# Side-chain replacements in a minibinder against a PTS IIA subunit

The target is subunit IIA of a sugar-transporting phosphotransferase system (PTS) from Eubacteriales.

Target sequence: MMDIASVLKKDRIILDLDAKDKNEALAKLTDLLFESGALNDKDAFLGDVLSREEISTTGIGNGIAIPHGKSLSVKETTVAIGRLKNETEWESVDGKPVKLVVLLAVNEADKTGVHVKLLSNMARKLASEENCKRLLDAKDADEIIKIFGE

Starting binder, 81 residues: SQDEIAGFRTRVAINKMMVEFFFGSDHKQAMYDVVKEMHEEVMELYERLAGETDDPDNLEFLDEKAEELRELMAEVEEAIQ

The site combines a helical stretch around L119 and A127, strands carrying H68 and L104, and loops carrying I60 and V93, with R52 alongside. The binder meets it mainly through its first and second helices. Throughout, residues numbered below 50 are the binder's and higher numbers are the target's. All structures and binding changes are computed, not measured.

## 1. R9D, E20L, E37Q

In the starting design, R9 rests on target V93, E20 forms a salt bridge with R52 and a hydrogen bond with H68, and E37 pairs with R124. The predicted verdict on this mutant is strongly destabilizing for binding.

The pose shifts, D9 has no steady partner, and L20 and Q37 only graze the target. Lost charge pairing may contribute, but the replacements cannot be judged separately.

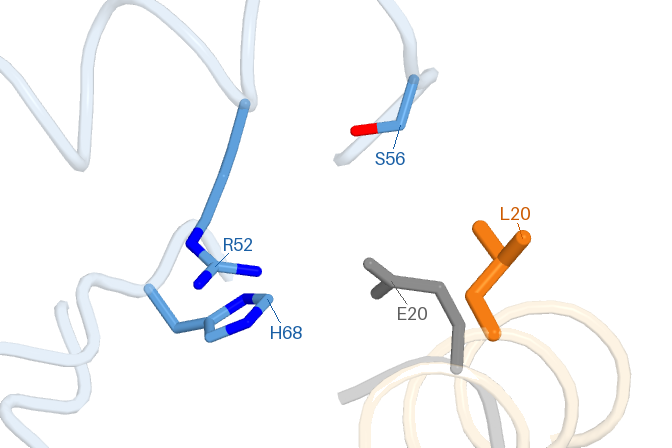
E20L beside target R52, S56 and H68, with the old side chain gray, the new one orange and target residues blue. Each close-up shows one of several predicted models, with close polar atoms joined by dashes; some don't hold up in repeat predictions, and the text doesn't count them.

## 2. G24E

Binder G24, in the first helix, has no steady target contact. With G24E in place, the binder is predicted to outbind the running best.

E24 forms a salt bridge with R52 and a hydrogen bond with H68, while its backbone bonds to K70. The likely benefit is a carboxylate within reach of a basic patch that glycine left unused. G24E is carried forward.

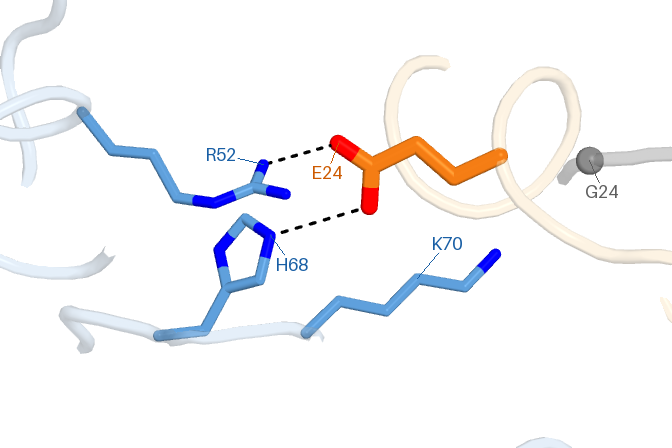
G24E with target R52, H68 and K70.

## 3. R11M, M17I, M31L

R11 grazes target A127, M17 lies against I66, and M31, in the second helix, touches V116 and L119. Should these replacements be adopted, the target is expected to be held more tightly.

M11 settles on A127, I17 on H68 and L119, and L31 on G113 and V116. These nonpolar side chains plausibly fit the largely nonpolar surface better, though none can be credited alone. All three join the running best.

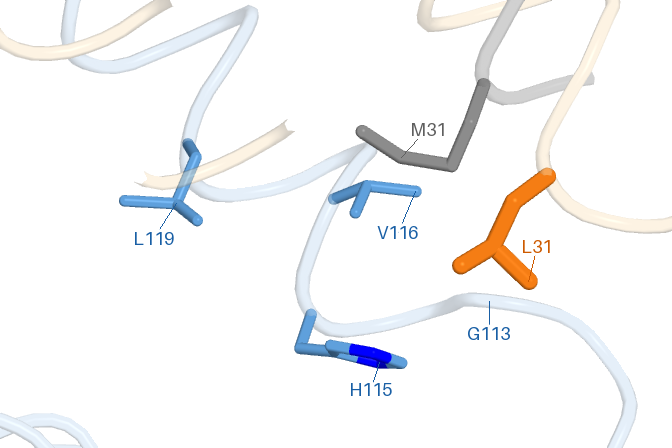
M31L with target G113, H115, V116 and L119.

## 4. R9Q

Binder R9 now lies against the target loop at V93 and D94. As for R9Q, the modelled binder holds the target far more loosely.

Q9 keeps V93 and adds a hydrogen bond to its backbone, but loses D94. Arginine's reach and positive charge near that aspartate probably matter more than the new bond.

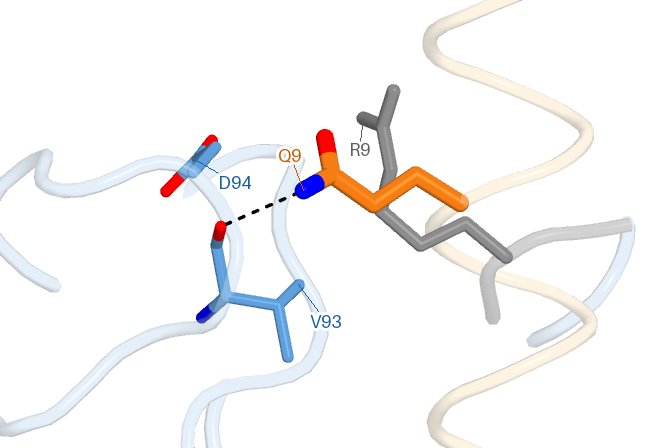
R9Q with target V93 and D94.

## 5. T10Q

T10 hydrogen-bonds to the backbone of target I60 and nestles against I60, L126 and A127. The computed verdict on T10Q is a large loss of binding.

Q10 still touches I60 and bonds to N62 and the L126 backbone, but the I60 backbone bond is gone. Binder I14 and I17 also lose L119. Threonine's short reach and hydroxyl may seat the helix in a way glutamine cannot.

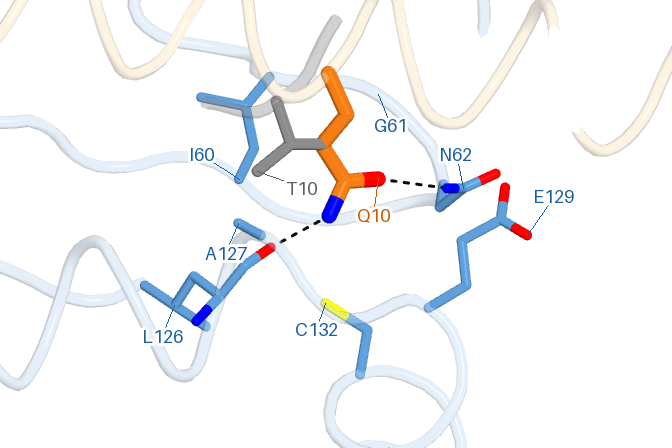
T10Q with target I60, N62, L126 and A127.

## 6. M11L, A30E, L31Q

M11 covers target A127, A30 brushes K111 and T112, and L31 touches G113 and V116. With these replacements, the binder appears in the prediction to roughly match the running best, which stands.

L11 touches A123 and A127, E30 remains peripheral, and Q31 keeps V116 while hydrogen-bonding to H115. These positions may be tolerant, or gains and losses may cancel.

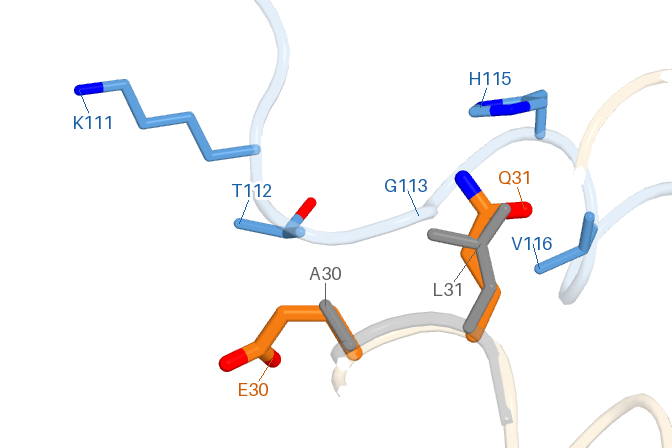
L31Q and A30E with target K111, T112, H115 and V116.

## 7. M11Q, I14V, F21W

M11 sits on target A127. I14 contacts I60, I66, L119 and A123, and F21 contacts H68, V106, H115 and L119. Should this set be adopted, the predicted hold on the target weakens.

Q11 only grazes A127, and V14 touches just I60 and A127. W21 hydrogen-bonds to H68 and touches L104, giving up the other partners of F21. Poorer nonpolar packing is a reasonable explanation, without singling out one replacement.

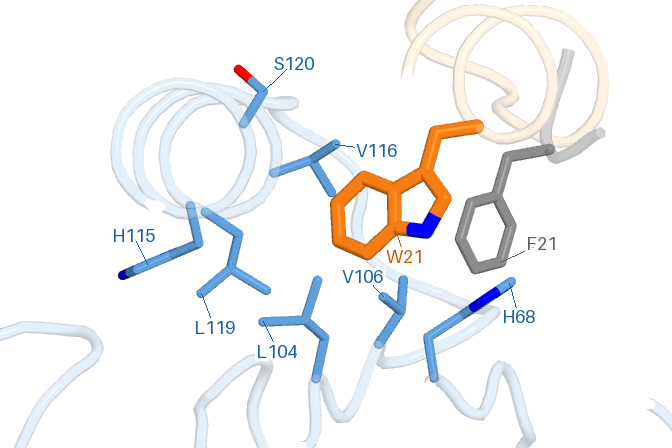
F21W with target H68, L104, V106, H115 and L119.

## 8. G7A

Binder G7 makes only glancing contact with target A127. For G7A, the prediction is looser binding than the running best.

A7 presses against A127, and the contacts do not explain the loss. Possibly the helices approach too closely here to suit a side chain.

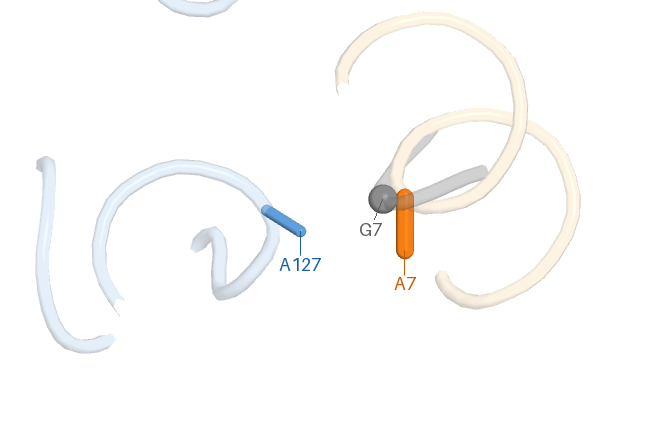
G7A with target A127.

## 9. D3H, G7R, L31H

D3 sits near the like charge of target E129, G7 skims A127, and L31 touches G113 and V116. The modelled verdict on this mutant is destabilizing for binding.

H3 hydrogen-bonds to E129, R7 lies on A127, and H31 retains only V116. Binder T10 loses L126, and E20 loses a bond to S56. Removing the repulsion does not rescue this combination, and crowding at position 7 would agree with mutant 8.

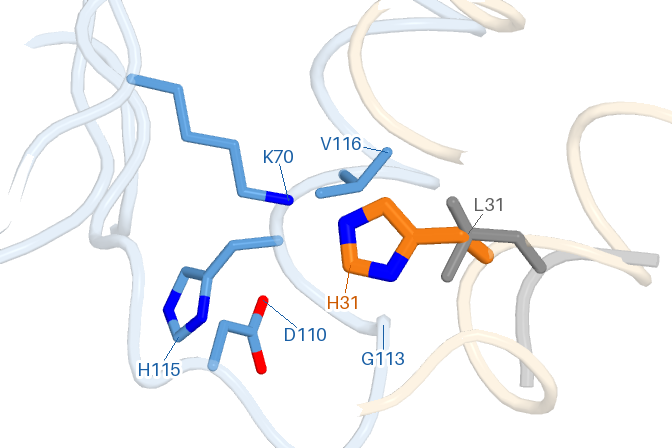
L31H with target G113, H115 and V116.

## 10. R9N

R9 spans target V93 and D94. With R9N in place, the binder is predicted to fall far short of the running best.

N9 reaches only V93, and the bond from binder E20 to S56 disappears. As with glutamine, a shorter, neutral amide seems a poor substitute beside D94.

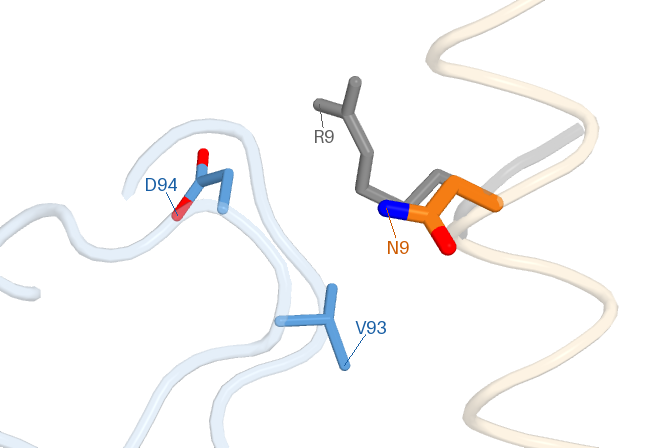
R9N with target V93 and D94.

## 11. A13S, V34T, M38Q

A13 touches target I60 and V93. In the second helix, V34 meets V116 and K117, and M38 meets S120 and A123. Should these replacements be adopted, a tighter hold on the target is expected.

S13 and T34 keep the same partners, Q38 keeps S120, and binder A30 now rests on T112. The contacts do not clearly explain the gain, although polar groups may suit partly exposed positions. All three are carried forward.

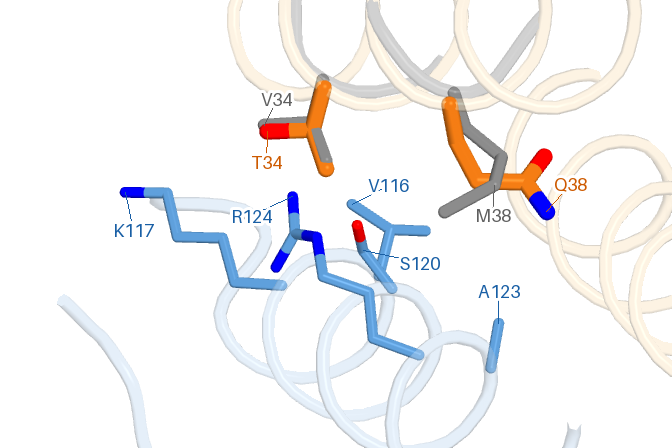
V34T and M38Q with target V116, K117, S120 and A123.

## 12. T10I, T34A, V42L

T10 bonds to the target's I60 backbone, T34 touches V116 and K117, and V42 has no steady target partner. This mutant is computed to bind far more loosely.

I10 touches I60, N62, L126 and A127 but has no hydroxyl for the backbone bond. A34 loses K117, L42 stays uninvolved, and binder R9 loses D94. The missing I60 bond echoes mutant 5, although it is not isolated here.

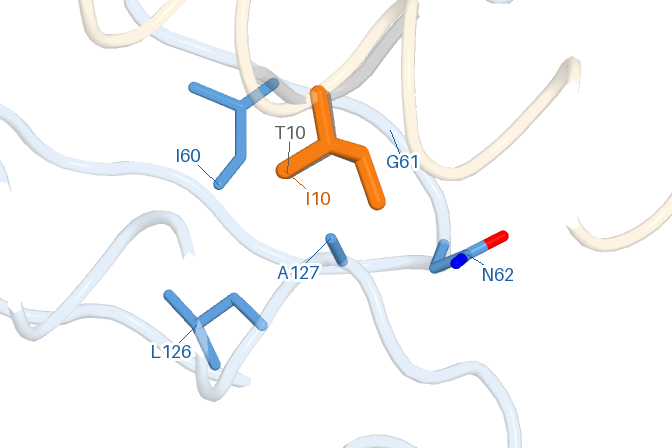
T10I with target I60, N62, L126 and A127.

## 13. R9M, F21W, L31Q

R9 touches target V93 and D94, and L31 touches G113 and V116. F21 sits among H68, K70, L104, V106, H115 and L119. The predicted verdict is weaker binding.

M9 loses D94, and Q31 again bonds to H115. W21 picks up R52 and G69 but leaves L104 and L119. Both the missing arginine and the bulkier ring are plausible causes.

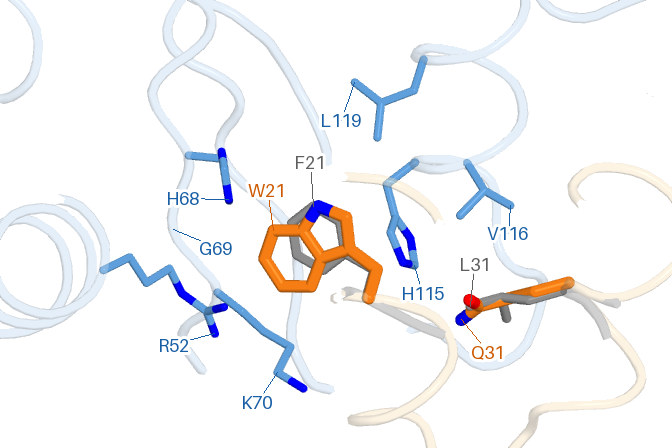
F21W and L31Q with target R52, H68, H115, V116 and L119.

## 14. I14R, E20Y, F21Y

I14 and F21 flank target L119, while E20 pairs with R52 and bonds to S56 and H68. With these replacements in place, the modelled binder badly underperforms the running best.

No reliable pose emerges, so new contacts cannot be assigned. A charge at 14 and a hydroxyl at 21 could both be costly to bury.

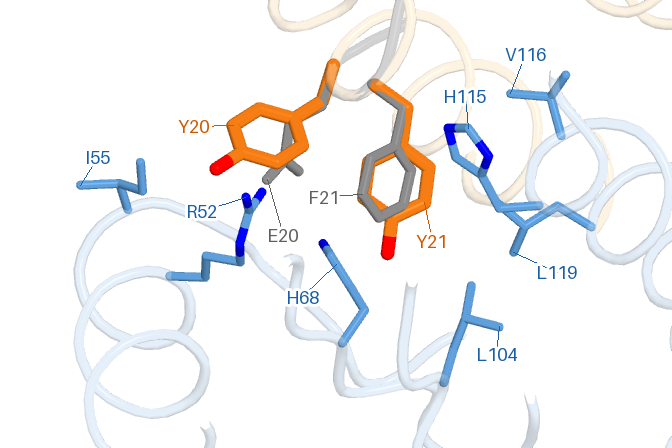
F21Y and E20Y, laid onto the earlier design's pose, with target R52, H68, L104 and L119.

## 15. D3A, A6R, I17E

D3 lies against target E129, A6 brushes N62, and I17 rests on H68 and L119. Should this set be adopted, the predicted hold is far weaker.

The binder's placement is again uncertain. A carboxylate against L119 is a chemical suspect, but the other replacements may contribute.

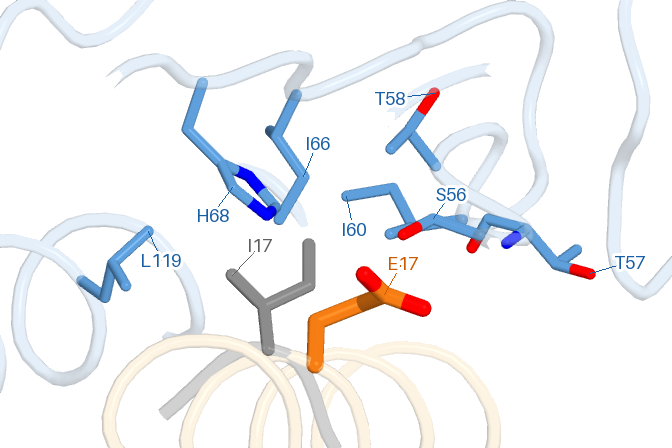
I17E with target I60, I66, H68 and L119.

## 16. E20V

E20 forms a salt bridge with target R52 and hydrogen bonds with S56 and H68. As for E20V, predicted binding is about the same, and the running best stands.

V20 only grazes R52, so those polar contacts appear dispensable in this design. Binder E24, which also pairs with R52, may compensate.

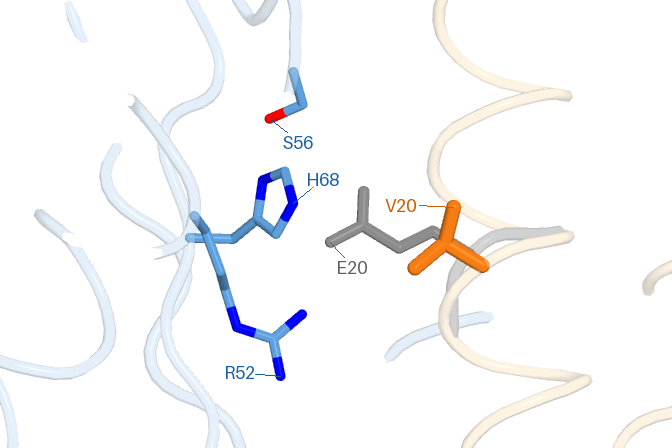
E20V with target R52, S56 and H68.

## The overall best design

Mutant 11 is the overall best, carrying R11M, A13S, M17I, G24E, M31L, V34T and M38Q. It is predicted to bind far better than the start, with a confidently modelled interface.

Final sequence: SQDEIAGFRTMVSINKIMVEFFFESDHKQALYDTVKEQHEEVMELYERLAGETDDPDNLEFLDEKAEELRELMAEVEEAIQ

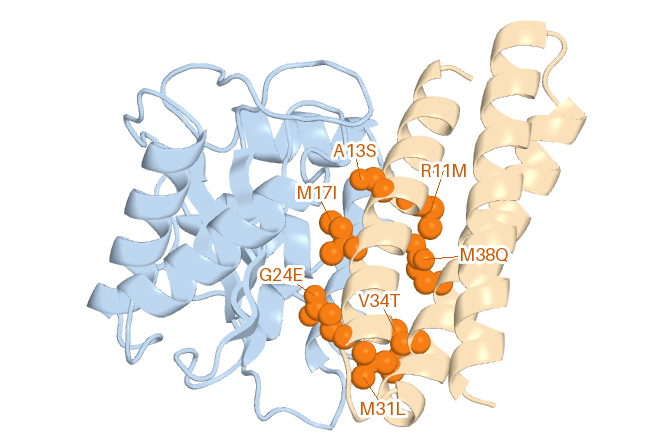
The final complex, with the target pale blue, the binder pale orange and side chains that differ from the start as orange spheres.

## What this target wants

The predictions favor arginine at binder position 9 beside target V93 and D94, threonine at 10 bonding to the I60 backbone, glycine at 7 near A127, and glutamate at 24 facing R52. Each is supported by a single replacement.

They also favor a nonpolar center, with I14, I17 and F21 around target L119, and M11 and L31 nearby. Small or moderate polar side chains suit 13, 34 and 38. This evidence comes from combined replacements and is less specific. Position 20 tolerates valine in a design containing E24, and positions 11, 30 and 31 allow some joint variation.

The predictions argue against shortening R9, removing the T10 hydroxyl or enlarging G7, and more tentatively against charges at 14 or 17 and larger rings at 21. A new hydrogen bond alone does not ensure better predicted binding.